The target was the bacterial crossover junction endodeoxyribonuclease RuvC.

Target sequence: MQTPSAPSPVRILGIDPGSRITGYGVIELVGLVPRYVASGCIRTADGALEQRLAQIYAGLSEVVGLHRPTAVAIERVFMAKNPDSALKLGQARGAALVCMANHGLAVDEYAARQIKQAVTGQGGADKLQVQHMVTAILQLAAAPQADAADALAIALTHAYASQSPQALSTRGAGRRRSSGRWRLS

Starting minibinder sequence: QTLEQLLAAGSGGGFLAFQQFLLEVPDDPPARARMLRRYVERLRLSPEETEEARRNGERFLEAYREVFQ

Predicted complex (target, then binder):
Amino acid sequence: MQTPSAPSPVRILGIDPGSRITGYGVIELVGLVPRYVASGCIRTADGALEQRLAQIYAGLSEVVGLHRPTAVAIERVFMAKNPDSALKLGQARGAALVCMANHGLAVDEYAARQIKQAVTGQGGADKLQVQHMVTAILQLAAAPQADAADALAIALTHAYASQSPQALSTRGAGRRRSSGRWRLS
Amino acid sequence: QTLEQLLAAGSGGGFLAFQQFLLEVPDDPPARARMLRRYVERLRLSPEETEEARRNGERFLEAYREVFQ
């Protein structure tokens, strides 16, 4: 077996879309340990829909330019709310997806239960439990804002799904199936 | 799921599988050490990867206990 080369860092952008507030979180993997890079929120001003979507796009484009992620993860949308809320969420999500496509970045999707399971060990965890676990896993001094914490959880889920000792030793084998919207672990 | 089941599934295993496995092992340090050795052997972890897995596992369990216990 030849000596493996030093692992390259992988930067993962997690996105929690919302029409008023879009959360983002960036982490880096060196080896097995996820490390915090950045997180925050893109807050849209009152105004016409197209201007709010442009603000989401521009904000995410800035995050990509600043942090240069090589992987992107987003939560799979689950329609449980009224039609107007679902539409606005889909529009915000669409702006994020187009932004990633324009940067040449593939996007992987994760179900809400999958994200909760990955970061807490409990698929039914509530938001505060997720926030606490994200804070602990990334060794943060204080909990991030809720939408930013959700975005970091999404990024962590991708890190865990994509990063394994076996996958590291068999890079390029293509065993991962992480790009489908309906695909589960 | 046991560690053996997760490894046999070929899902890519990795740190996610290890964290889930730790939640299912009794709070018994010798048992956890034995399971970590099996994990290390099956996945061919380097010494650095082994120590990272151990430290990350401990941090995860501590936080989990604080939130869920």

However plausible, the structures and binding effects described here were predicted, never measured.

## Mutant 1: A63E

A63E made the binder much less likely to bind, by the model, and was dropped. In the starting design, Ala63 of helix 4 rested against the target's Met133. With glutamate there, no reliable pose emerged. A long, charged side chain probably fitted poorly where a methyl group had met a nonpolar surface.

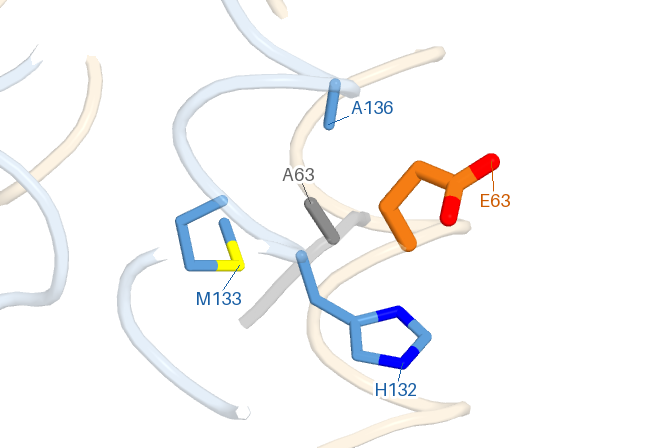
A63E beside target His132, Met133 and Ala136, with the old side chain in gray, the new one in orange and target residues in blue. The close-ups each come from a single predicted structure, whose polar contacts are dashed; some don't hold up in repeat predictions, and the text doesn't count them.

## Mutant 2: F15Q and L16E

With F15Q and L16E together in helix 2, predicted binding became far less likely. Both original residues had packed against target Tyr160, and Leu16 also against target Ala118. The mutant could not be placed with confidence. Turning this hydrophobic pair polar plausibly spoiled the patch, though neither mutation could be blamed individually.

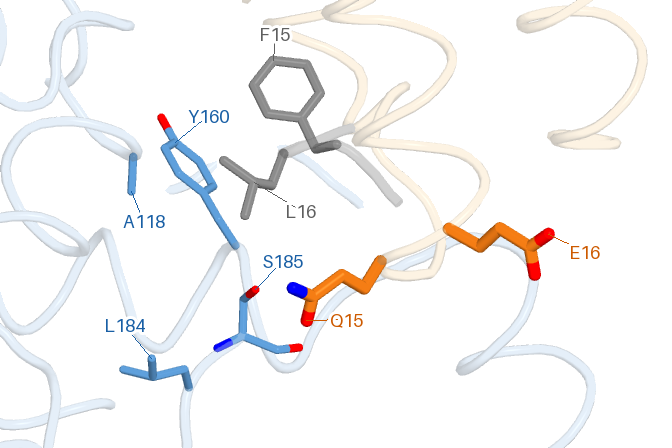
F15Q and L16E, laid onto the earlier design's pose, near target Ala118 and Tyr160.

## Mutant 3: A63M

The model rated A63M much less likely to bind than the starting design. Alanine's contact with target Met133 gave way to an uncertain pose. Since nonpolar methionine fared poorly just as glutamate had, the likelier problem at position 63 was size rather than charge alone.

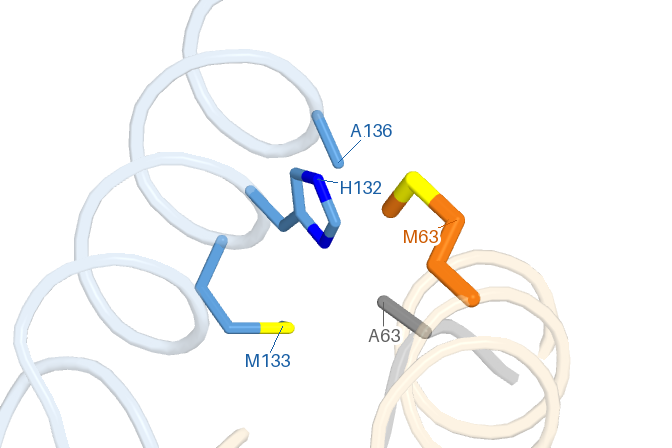
A63M with target His132, Met133 and Ala136.

## Mutant 4: R59H and F60I

Pairing R59H with F60I in helix 4 lowered the predicted likelihood of binding. Arg59 had lain against target Gln139, while Phe60 had spanned target Thr120, Met133 and Ile137. The mutant gave no dependable pose, and this pair alone could not show which change mattered.

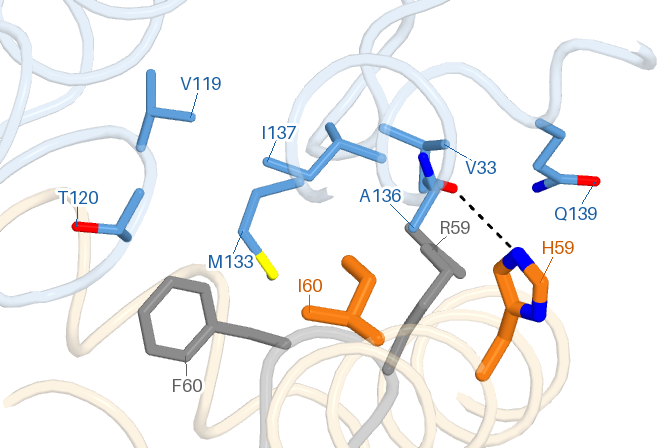
R59H and F60I among target Thr120, Met133, Ile137 and Gln139.

## Mutant 5: F60I

F60I by itself was also less likely to bind, by the model, so it could have accounted for the previous result. Again the binder's placement was uncertain. Isoleucine is hydrophobic but shorter than phenylalanine and branched near the backbone, and it probably could not cover target Thr120, Met133 and Ile137 as the flat ring had.

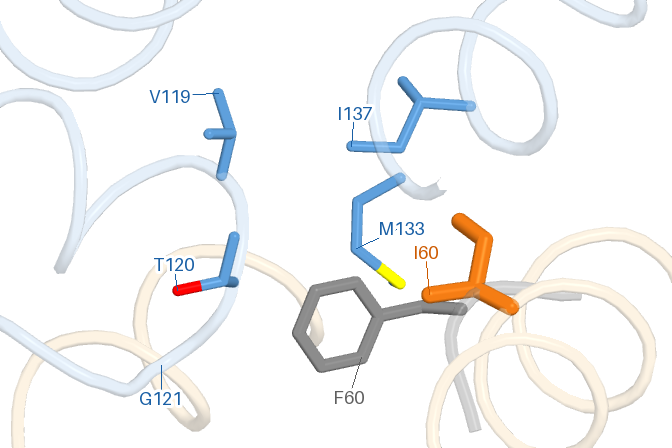
F60I facing target Thr120, Met133 and Ile137.

## Mutant 6: S11E and F60I

Combining S11E with F60I left the binder less likely to bind in the model than the starting design. Ser11, in helix 1, had made no consistent contact with the target, and the mutant had no trustworthy pose. The added glutamate evidently did not make up for removing the Phe60 ring.

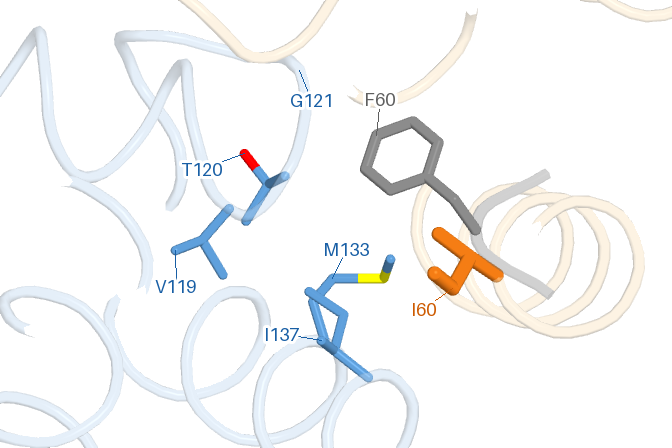
The F60I mutation of this pair, with target Thr120, Met133 and Ile137.

## Mutant 7: R59L

R59L left the modelled likelihood of binding about unchanged, and the starting sequence remained the best design so far. Leucine leaned on target Gln139 as arginine had, suggesting that this contact needed no positive charge. The pose shifted, bringing binder Val67 against target Met133 while binder Gln19 lost its hydrogen bond to target Tyr160. The gain and loss may have cancelled.

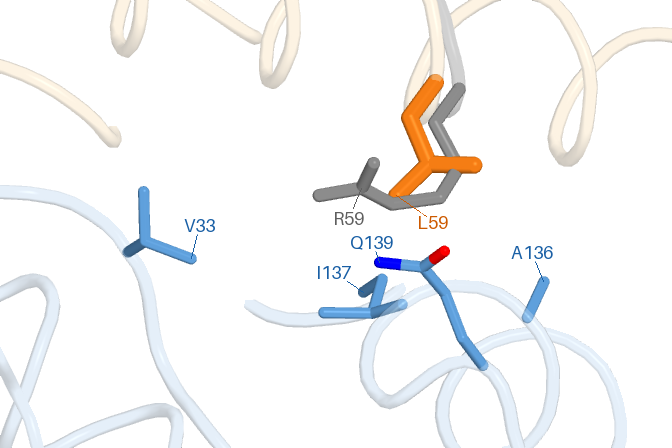
R59L near target Val33, Ala136, Ile137 and Gln139.

## Mutant 8: V67D

Binding was far less likely with V67D, according to the model. Val67, near the end of helix 4, had nestled against target Gln129 and His132, and no reliable complex was found with aspartate. Although those target residues are polar, the site may have been too enclosed for a carboxylate, which is costly to remove from water.

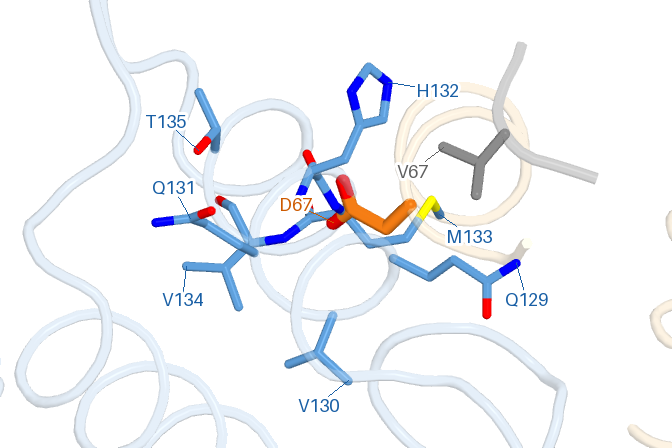
V67D, overlaid on the earlier design's pose, with target Gln129, His132 and Met133.

## Mutant 9: F15L

F15L was more likely to bind, by the model, and became the best design so far. Phe15 had touched only target Tyr160, whereas Leu15, in a shifted pose, reached both Tyr160 and target Val33. A smaller side chain that stayed hydrophobic may have let helix 2 settle more snugly against the two.

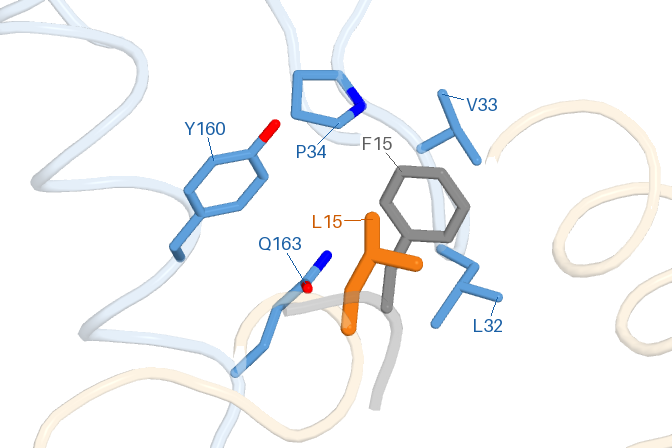
F15L with target Val33, Pro34, Tyr160 and Gln163.

## Mutant 10: F68A

Adding F68A to the F15L design made predicted binding much less likely, and it was not kept. Phe68 had packed the end of helix 4 against target Thr120, Gln122 and Gln129. Without the ring the model found no convincing pose, suggesting that this broad contact had served as an anchor.

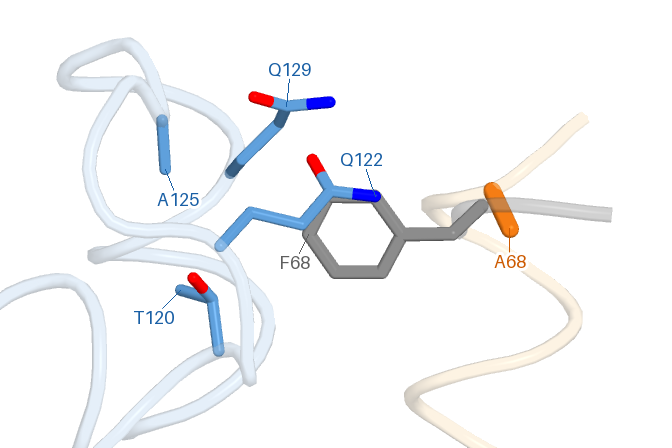
F68A beside target Thr120, Gln122, Ala125 and Gln129.

## Mutant 11: A53V

A53V raised the modelled likelihood of binding and was carried forward with F15L. Ala53, in helix 4, had only grazed target Leu32, while valine packed against it. Its two extra methyl groups probably closed a small gap beside this nonpolar loop residue.

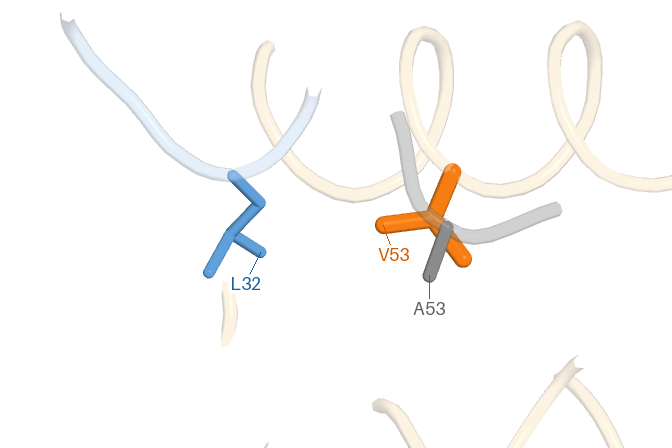
A53V next to target Leu32.

## Mutant 12: L16I and L45Y

The model judged L16I with L45Y far less likely to bind than the best design so far. Ile16 retained leucine's contacts with target Ala118 and Tyr160, and Tyr45, in a binder loop, still met target Leu32. Elsewhere, however, binder Val53 lost target Leu32 and binder Asn56 lost target Val33. The bulkier tyrosine may have displaced them, but an effect of isoleucine could not be excluded.

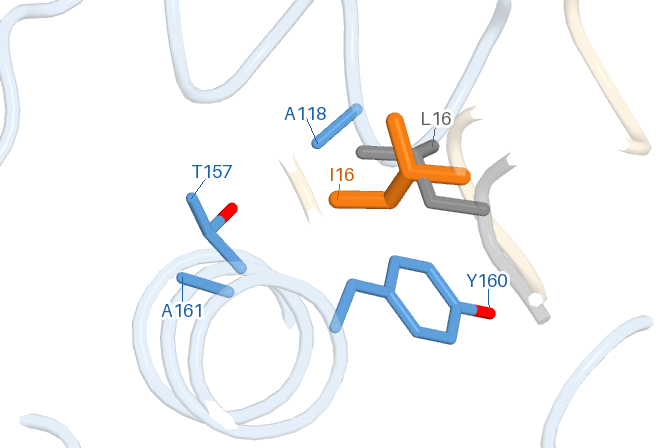
L16I with target Ala118, Thr157, Tyr160 and Ala161.

## Mutant 13: Q19N

With Q19N, the binder was about as likely to bind as before, by the model, and the mutation was left out. Gln19 of helix 2 by then only brushed target Ala118 and Tyr160, and the shorter asparagine brushed Tyr160 alone. So marginal a contact apparently offered little to lose.

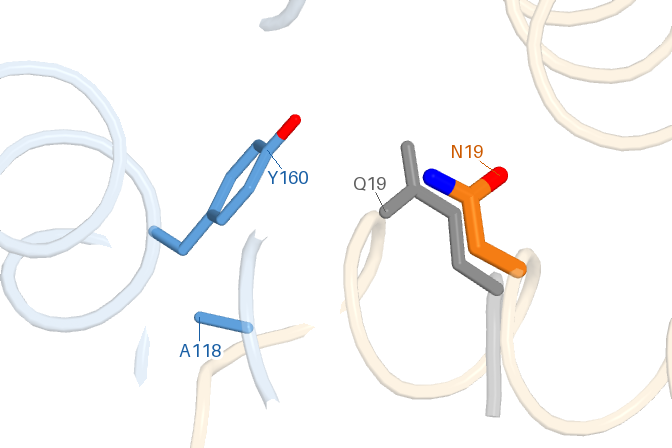
Q19N near target Ala118 and Tyr160.

## Mutant 14: Y39F

Y39F made binding more likely in the model and joined F15L and A53V. Tyr39, in helix 3, had no lasting contact with the target, but phenylalanine settled against target Leu32. Removing the hydroxyl probably made the ring easier to bury beside leucine, with no polar group left needing a hydrogen bond.

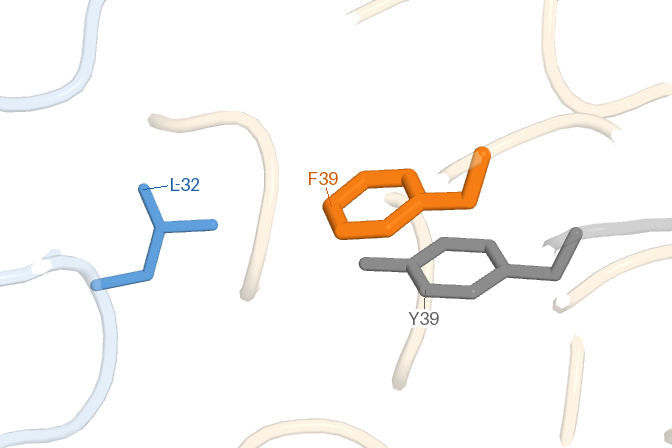
Y39F beside target Leu32.

## Mutant 15: L7A

The predicted chance of binding fell with L7A, and leucine was retained. Leu7, in helix 1, had just skimmed target Pro165, and alanine made no stable contact. Binder Gly14 also lost its backbone hydrogen bond to target Gln163, and binder Glu52 its salt bridge with target Arg35. Leu7 may therefore have mattered indirectly, by supporting the binder's shape.

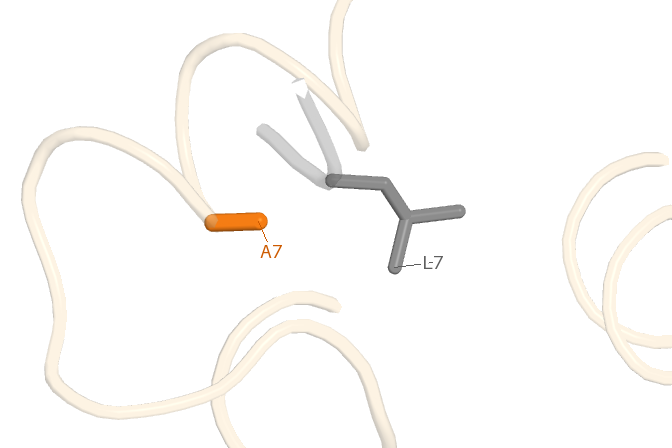
L7A, with no target residue close enough to be drawn.

## Mutant 16: R34E and L43K

Together, R34E and L43K in helix 3 gave a binder more likely to bind, by the model, and both were kept. Position 34 made no regular target contact before or after. Leu43 had packed against target Leu168 and formed a backbone hydrogen bond to target Arg171, whereas Lys43 lay against target Leu32 in a shifted pose.

Binder Gly14 lost its backbone hydrogen bond to target Gln163, binder Glu49 its salt bridge with target Arg171, and binder Val53 its contact with target Leu32. These changes did not explain the gain, and neither mutation was tested alone.

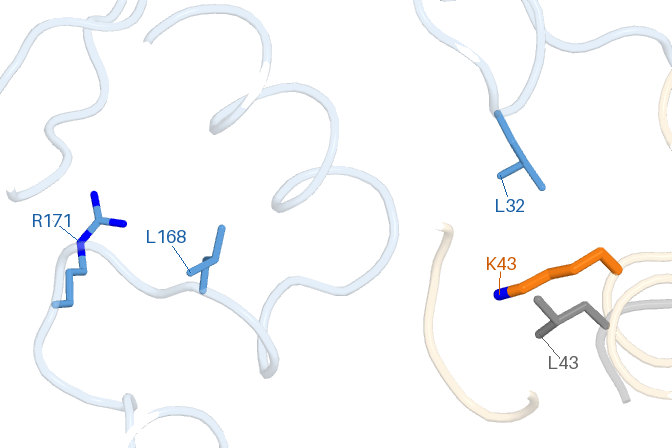
L43K with target Leu32, Leu168 and Arg171.

## The resulting design

The best design overall carried F15L, R34E, Y39F, L43K and A53V. By the model, it was far more likely to bind than the starting design, and its interface was predicted with confidence.

Final sequence: QTLEQLLAAGSGGGLLAFQQFLLEVPDDPPARAEMLRRFVERKRLSPEETEEVRRNGERFLEAYREVFQ

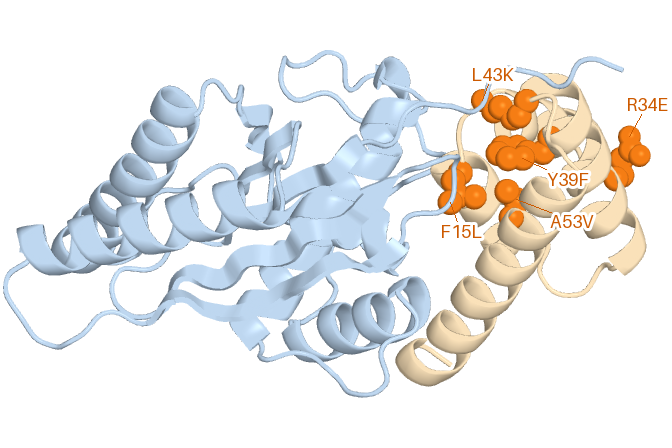
The whole final complex, with the target in pale blue, the binder in pale orange and side chains that differ from the start as orange spheres.

## What the predictions favored

The predictions favored a largely hydrophobic face on binder helix 4, with side chains sized to their sites. This meant Phe60 over target Thr120, Met133 and Ile137, a small Ala63 against target Met133, a nonpolar Val67 by target Gln129 and His132, and Phe68 on target Thr120, Gln122 and Gln129. Binder Tyr64, Glu66 and Glu52 added polar links to target Gln122, His132 and Arg35, respectively, though their importance went untested.

On helix 2, the model preferred leucines at positions 15 and 16 against target Tyr160. It also rewarded modest nonpolar changes around target Leu32, namely binder Phe39 and Val53, although the valine's contact did not persist. Binder Lys43 and Leu45 completed that patch, while positions 19 and 59 tolerated the single mutations tried.

The predictions argued against enlarging binder Ala63, placing aspartate at position 67, removing the rings of Phe60 or Phe68, and trimming Leu7. They also disfavored making positions 15 and 16 polar together, or combining Ile16 with Tyr45.